Researcher: The target is a DUF695 domain-containing protein: MNQEKYAVDIDNTTQVYEFVSVGSKGAIQKLVQYTPLDENREFFNLGFGDKDPVSGKLNDLTVTNNGDTQKILATVADTVLHFTARYPDVWVFATGSTPARTRLYRMGITNHLNEIENKFEVLGLTNDGWQSFETGINYEAFLVKRKS

The starting antibody Fv is: VH: EVQLVESGAEVKKPGASVKVSCKASGYSFLLYIIHWVRQAPGQRLEWMGWIYPLSDRTKYSQKFQDRVTITRDTSASTAYMELSSLRSEDTAIYYCARQRPKIKRKGGSESDWNLIYWGQGTLVTVSS VL: QSALTQPASVSGSPGQSITISCTGTSSDVENLKYVSWFQQHPGKAPKLMLYDVSKRASGVSSRFSGSKSGNTASLTISGLQAEDEADYYCSSFDSNNEWVFGGGTKLTVL

The two are predicted to dock like this:
């Protein structure tokens, strides 16, 4: 499905993505960062949140509701497509810093599942371990990887 | 290379506690389950519990659940096992072991993520 | 964790084949889920030889093979060599998903 998204600025490593959320709370600078989780760079963490206005660093502990949740989720999903096109053999790991953020990720995946599953293997973490993503299940974390 | 390096041998008195560490390297610490397994002299291997460092979720053996606590420090890539109210029968070698989580696939098949590596073992001696 | 039964010992001569059995002895392990086999030399940590009944761990000789029938899993070592002398443990998961081990089998190479 086509979704309205924000334009993103991308760093020269294709691991840092910046955009500006515009809504009821004004202009809020957002970051998406991909950082390696292992020495072999097989797994990357997707970090998402506000850019701290003083330090310029990611703040993923606050939730700023600008009324644009779907546009933000579509933008974050687009960064996954861009990052994994550059690094097609890696797993992207995502979890919310809060249960509310984790539910937002589940909603974003659910809303676009048919399109996502054509290109990606999508896993969700339950009490019983990792499984293929299914709608209607609460997950603690997600892993996605481009299908070869 | 994957390594699990455990802390050194310990001597404890009955009623004390012991905390064994397991420092991981060479892989993504967050994404693999760490088990704790012990082996008393001449006895079988005995599972104590596991931690999933990603979520801090634990599971304990019914035998040990009242006395064992498993924790981790993600910044140090280290898991810990603490056993309290020690008795002489707790004299054993304590191992940590790394296991990839199994993955259920659509259609009921499971992934080959089930790889296990062991630490070198930590001898804990409990004597009066 | 007495739910898996192994023979206490087995022996064979160099070049022979031997089989070590692992039998679920309670309803908790009757289906033998995710059977693994470990080799342990004296003073060493266990080493994974086989997982998921019959899959060999990386670097393990094809002389080691595994099978399962009903509630009994088997490890077969063909072409016995002196370095195969060790303790061998099977493992499975019980109905509570707790990891359980057999009592171990001492293999002597004569």
């Amino acid at each position: 499905m086509n979704q309205e998204k924000y334009a993103v600025d991308i760093d020269n490593t294709t691991q840092v993505y910046e955009f500006v959320s515009v809504g009821s709370k004004g202009a809020i600078q957002k970051l998406v960062q991909y950082t390696p989780l292992d020495e072999n760079r097989e797994f990357f963490n997707l970090g998402f949140g506000d850019k701290d206005p003083v330090s310029g660093k990611l703040n993923d502990l606050t939730v700023t509701n600008n009324g644009d949740t779907q546009k933000i989720l579509a933008t974050v999903a687009d960064t996954v497509l861009h990052f994994t096109a550059r690094y097609p053999d890696v797993w992207v790991f995502a979890t919310g810093s809060t249960p509310a953020r984790t539910r937002l990720y589940r909603m974003g995946i659910t809303n676009h599942l048919n399109e996502i599953e054509n290109k990606f293997e999508v896993l969700g973490l339950t009490n019983d371990g990792w499984q293929s993503f299914e709608t209607g299940i609460n997950y603690e974390a997600f892993l996605v990887k481009r299908k070869s | 290379e994957v390594q699990l390096v455990e802390s050194g041998a310990e001597v404890k008195k009955p009623g004390a506690s012991v905390k064994v560490s397991c420092k991981a390297s060479g892989y993504s610490f967050l994404l693999y389950i760490i088990h704790w397994v012990r082996q008393a002299p001449g006895q079988r291997l005995e599972w104590m519990g596991w931690i999933y460092p990603l979520s801090d979720r634990t599971k304990y053996s019914q035998k040990f659940q009242d006395r064992v606590t498993i924790t981790r420090d993600t910044s140090a890539s280290t898991a810990y096992m603490e056993l309290s109210s020690l008795r002489s029968e707790d004299t054993a070698i304590y191992y940590c072991a790394r296991q990839r989580p199994k993955i259920k696939r659509k259609g009921g098949s499971e992934s080959d993520w089930n790889l296990i590596y062991w630490g070198q073992g930590t001898l804990v001696t409990v004597s009066s | 964790q007495s739910a898996l039964t192994q023979p206490a010992s087995v022996s064979g001569s160099p070049g022979q084949s031997i089989t070590i059995s692992c039998t679920g002895t309670s309803s908790d392990v009757e289906n033998l889920k995710y059977v693994s086999w470990f080799q342990q030399h004296p003073g060493k940590a266990p080493k994974l030889m086989l997982y998921d009944v019959s899959k060999r761990a990386s670097g393990v000789s094809s002389r080691f093979s595994g099978s399962k029938s009903g509630n009994t899993a088997s490890l077969t070592i063909s072409g016995l060599q002196a370095e195969d002398e060790a303790d061998y443990y099977c493992s499975s998961f019980d109905s509570n998903n707790e990891w359980v081990f057999g009592g171990g089998t001492k293999l002597t190479v004569l």

Modeller: Every structure and binding effect here is computed rather than measured.

Researcher: Numbering each chain sequentially, what do VH L31F and S109T do?

Modeller: VH L31 rests against target F43 and F93, while VH S109 has no lasting contact. The variant is far superior by the score and becomes the reference. VH F31 also reaches target L37, and VH G26 and Y32 gain hydrogen bonds to target N40 and E42. The ring probably fills this hydrophobic patch better, though neither substitution is tested alone.

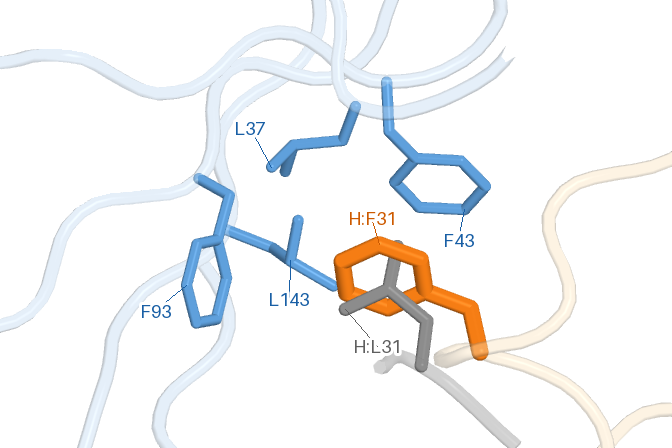
VH L31F, old side chain gray and new orange, with target L37, F43, F93 and L143 in blue. Dashes in these pictures mark polar contacts in a single prediction; the text counts only contacts that most of the models share.

Researcher: What about VH I33Y, S55N and K104R?

Modeller: Of these, only VH K104 engages steadily, pairing its backbone with target W130 and S132 and lying against Q131. This step outperforms in silico, so all three enter the reference. VH R104 keeps those contacts, Y33 adds none, and N55 hydrogen-bonds to target E140. That bond may outweigh the lost VH Y32 bond and the lost packing of VH Y52 against target W130.

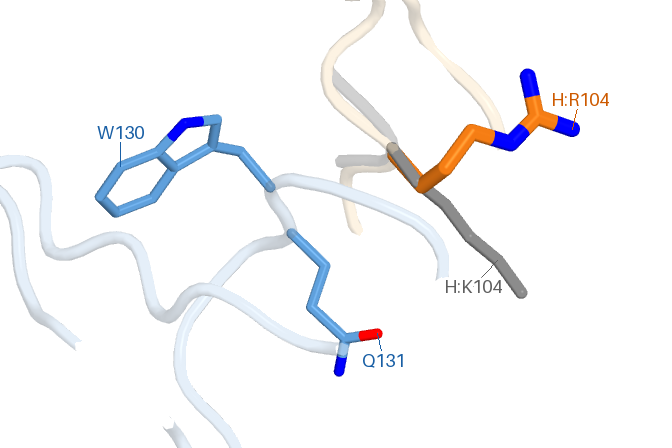
VH K104R beside target W130 and Q131.

Researcher: And VH S28A, P101R and R104E?

Modeller: VH S28 hydrogen-bonds to target D38 and sits against D38 and F43. VH P101 grazes target W130, and VH R104 makes the backbone pairing. The variant is inferior by the score and is dropped. VH A28 keeps only the packing, R101 finds no steady partner, and E104 loses the pairing. Despite new contacts elsewhere, glutamate may suit this acidic neighbourhood poorly.

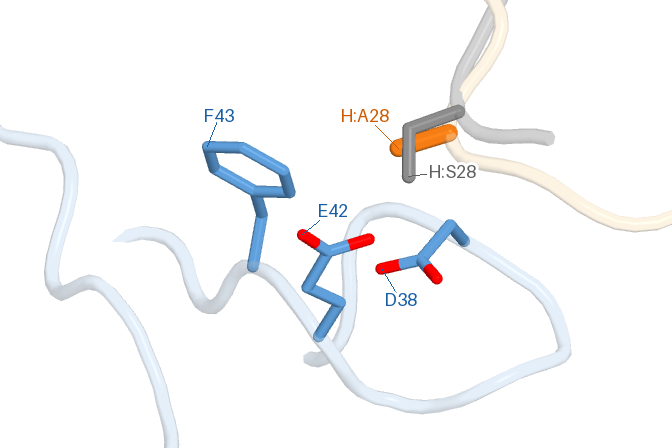
VH S28A near target D38, E42 and F43.

Researcher: How do VH Y33F, I103S and K106L fare?

Modeller: VH Y33 has no stable contact, VH I103 lies against target L123 and W130, and VH K106 brushes target S132 and E134. The set is predicted to diminish binding greatly, so the reference stands. No reliable pose emerges, leaving the loss of isoleucine's hydrophobic contact as only a plausible cause.

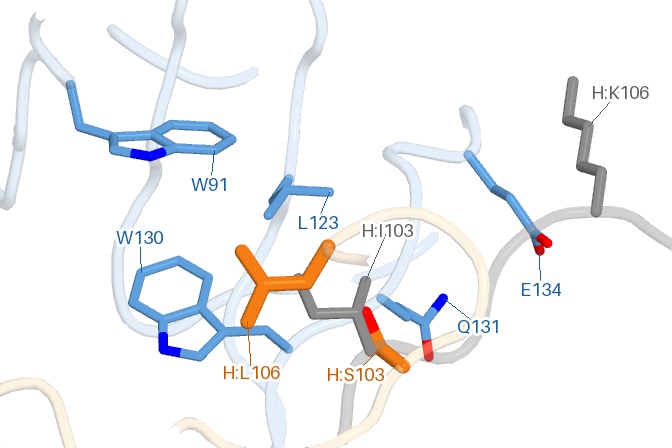
VH I103S and K106L with target W91, L123, W130, Q131 and E134.

Researcher: What happens with VH L54D and P101E?

Modeller: VH L54 leans on target F93, and VH P101 skims target W130. This pair underperforms badly in silico and is discarded. The binder cannot be placed with confidence, but carboxylates beside these aromatic rings would probably shed water without compensation.

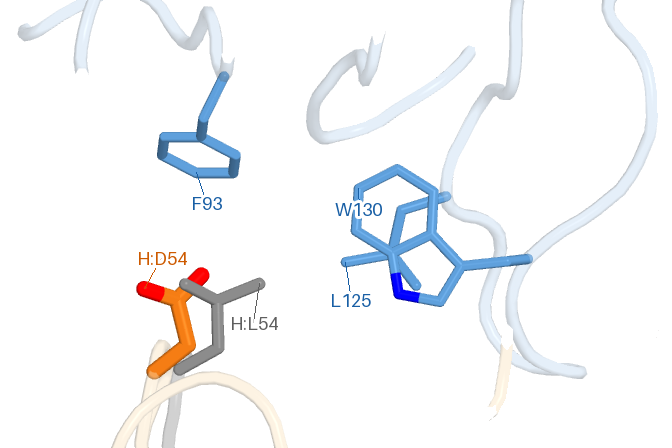
VH L54D laid onto the reference pose, with target F93, L125 and W130.

Researcher: And VH I103G with R104Y?

Modeller: VH I103 covers target L123 and W130, next to the backbone pairing of VH R104. The result is inferior by the score and is not kept. The pose shifts: VH G103 makes only glancing contacts, and Y104 retains a backbone bond to target S132. New hydrogen bonds form to target N40 and E42, but the VH N55 bond disappears, as does the salt bridge from VH R105 to target E121. Glycine's flexibility may loosen the loop.

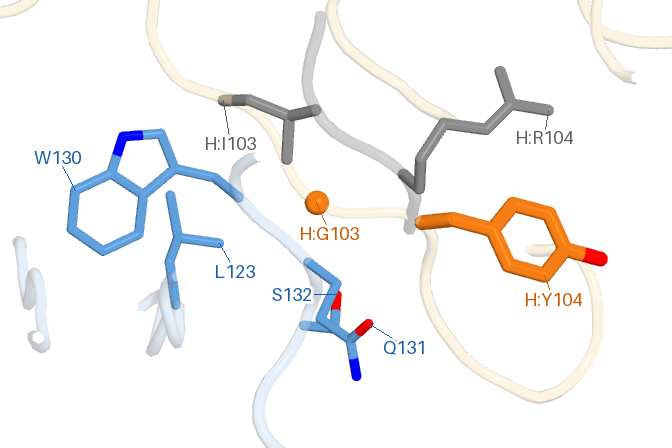
VH I103G and R104Y with target L123, W130, Q131 and S132.

Researcher: What do VH Y52Q and K102E change?

Modeller: VH Y52 hydrogen-bonds to target W130, which VH K102 touches lightly. The step is predicted to diminish binding, and the reference stays. In an altered pose, VH Q52 has no steady contact, E102 still grazes the tryptophan, and I103 stops packing against it. Glutamine may lack the reach and rigidity to replace tyrosine.

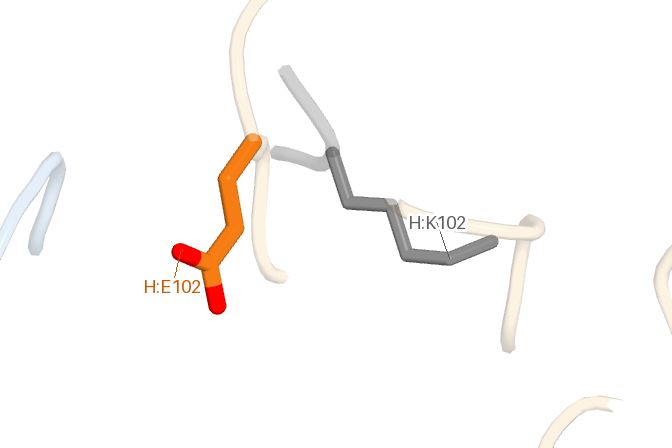
VH K102E, with the old binder laid onto the new pose and no target residue near enough to draw.

Researcher: How about VH S28R and R57K?

Modeller: VH S28 contacts target D38 and F43, while VH R57 touches and hydrogen-bonds to target N127. The variant underperforms in silico and is set aside. The binder moves, VH R28 pairs its backbone with target L37, and VH K57 keeps the contact without the bond. New salt bridges to target E39 and E42 apparently fail to repay the lost contacts.

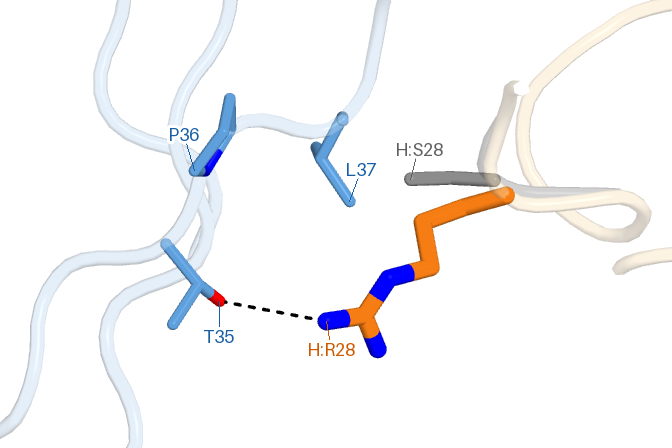
VH S28R near target T35, P36 and L37, with the old binder laid onto the new pose.

Researcher: And VH L54M, N55D and W113G?

Modeller: VH L54 meets target F93, VH N55 bonds to target E140, and VH W113 has no persistent target contact. This combination is far inferior by the score and is dropped. VH M54 reaches target F93 and W130, but VH D55 puts negative charge beside target E140. Repulsion is a likely cause, though removing VH W113 could also unsettle its loop.

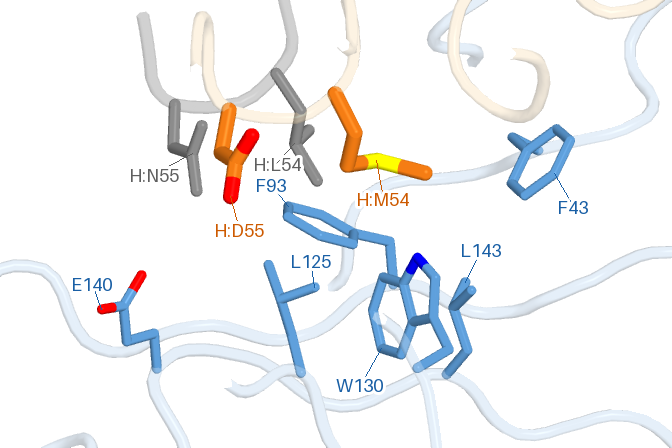
VH L54M and N55D among target residues including F93, W130 and E140.

Researcher: What follows from VH F31K and Y33Q?

Modeller: In the reference, VH F31 nestles among target L37, F43, F93 and L143, while VH Y33 has no steady partner. Predicted binding diminishes sharply, so neither is kept. There is no trustworthy pose, but burying lysine's charge in that hydrophobic patch would probably be costly.

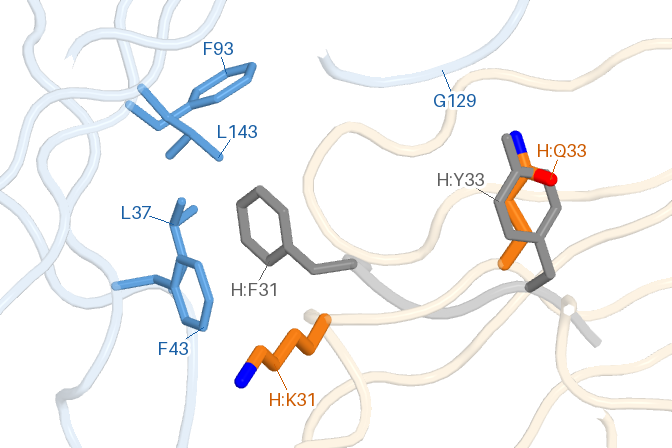
VH F31K and Y33Q with target L37, F43, F93, G129 and L143.

Researcher: And VH F31Y with K106N?

Modeller: VH F31 occupies that same patch, and VH K106 only skirts target S132 and E134. The pair underperforms severely in silico, leaving the reference unchanged. The patch may not accommodate even a hydroxyl, but without a dependable pose or separate substitutions, that remains a guess.

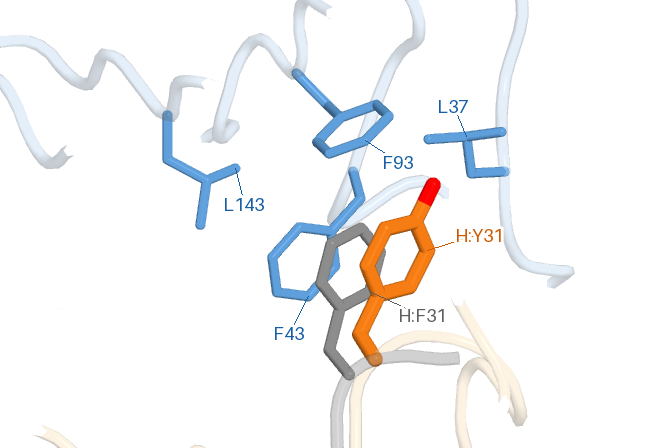
VH F31Y laid onto the reference pose, with target L37, F43, F93 and L143.

Researcher: What about VH F31L and I103V?

Modeller: VH F31 fills its hydrophobic patch, and VH I103 meets target L123 and W130. This step is inferior by the score and is not adopted. VH V103 keeps both partners, whereas VH L31 loses target L37 and L143. Together with the first step, this suggests that phenylalanine's broader coverage matters.

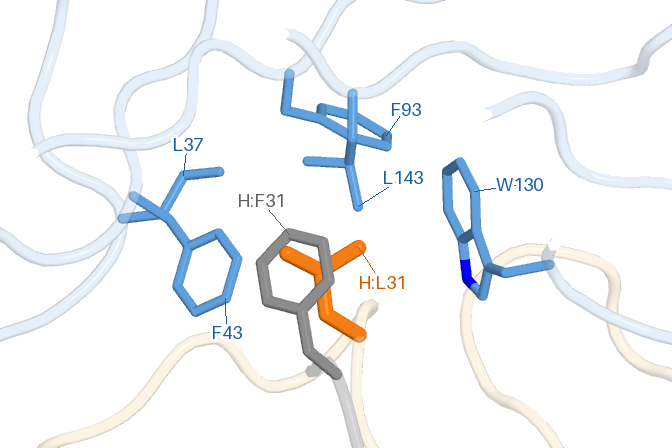
VH F31L with target L37, F43, F93, W130 and L143.

Researcher: How do VH S28A and G108R fare?

Modeller: VH S28 bonds to target D38 and rests against D38 and F43, while VH G108 has no regular contact. The pair is predicted to boost binding and joins the reference. VH A28 keeps the packing without the bond, R108 has no steady partner, and R104 gains a hydrogen bond to target Q131. Extra positive charge may suit the acidic site, but the contacts don't settle the cause. VH S28A also appears in an underperforming step, so its own effect is unclear.

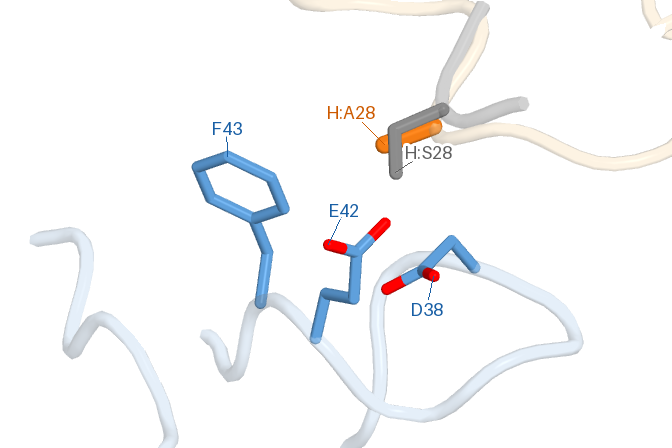
VH S28A beside target D38, E42 and F43.

Researcher: And VH D112S with VL N31D?

Modeller: Neither original residue contacts the target consistently. The variant is about level by the score, so the reference stays. The replacements also lack steady contacts. The bond from VH N55 to target E140 disappears, suggesting it is not essential.

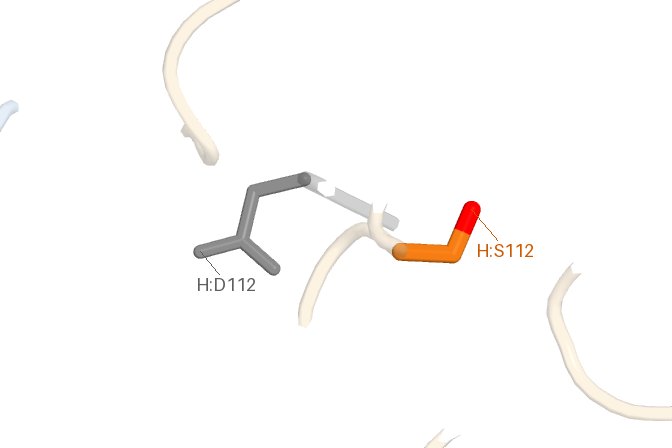
VH D112S, with no target residue near enough to draw.

Researcher: Which design is best overall?

Modeller: The one carrying VH S28A, L31F, I33Y, S55N, K104R, G108R and S109T, which is far superior to the start by the score and has a confidently predicted interface: VH: EVQLVESGAEVKKPGASVKVSCKASGYAFLFYYIHWVRQAPGQRLEWMGWIYPLNDRTKYSQKFQDRVTITRDTSASTAYMELSSLRSEDTAIYYCARQRPKIRRKGRTESDWNLIYWGQGTLVTVSS VL: QSALTQPASVSGSPGQSITISCTGTSSDVENLKYVSWFQQHPGKAPKLMLYDVSKRASGVSSRFSGSKSGNTASLTISGLQAEDEADYYCSSFDSNNEWVFGGGTKLTVL

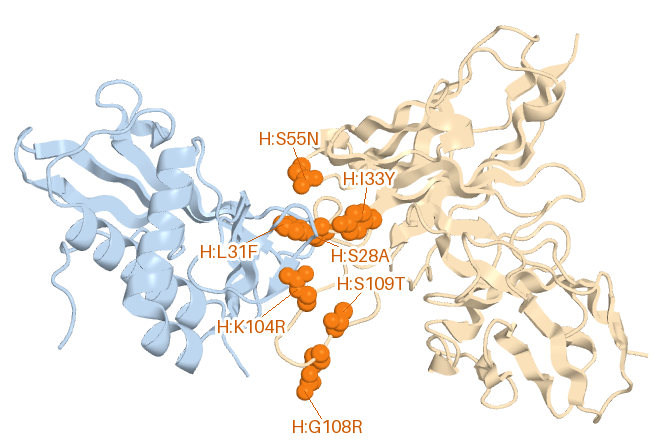
The final complex, target pale blue and binder pale orange, with side chains that differ from the start as orange spheres.

Researcher: What does this target want from a binder?

Modeller: The predictions favor an interface carried by VH, with phenylalanine at VH 31 against target L37, F43, F93 and L143, and a small residue at VH 28. Hydrophobic VH L54 and I103 cover target F93 and L123, while arginine or lysine at VH 104 supports backbone pairing with target W130 and S132. Around these, VH Y52, N55 and R57 hydrogen-bond to target W130, E140 and N127 respectively, and VH R105 forms a salt bridge with target E121.

Although the substitutions come in groups, the predictions argue against polar groups at VH 31, acids at VH 54, 55 or 104, serine or glycine at VH 103, glutamine at VH 52, and a bulky arginine at VH 28.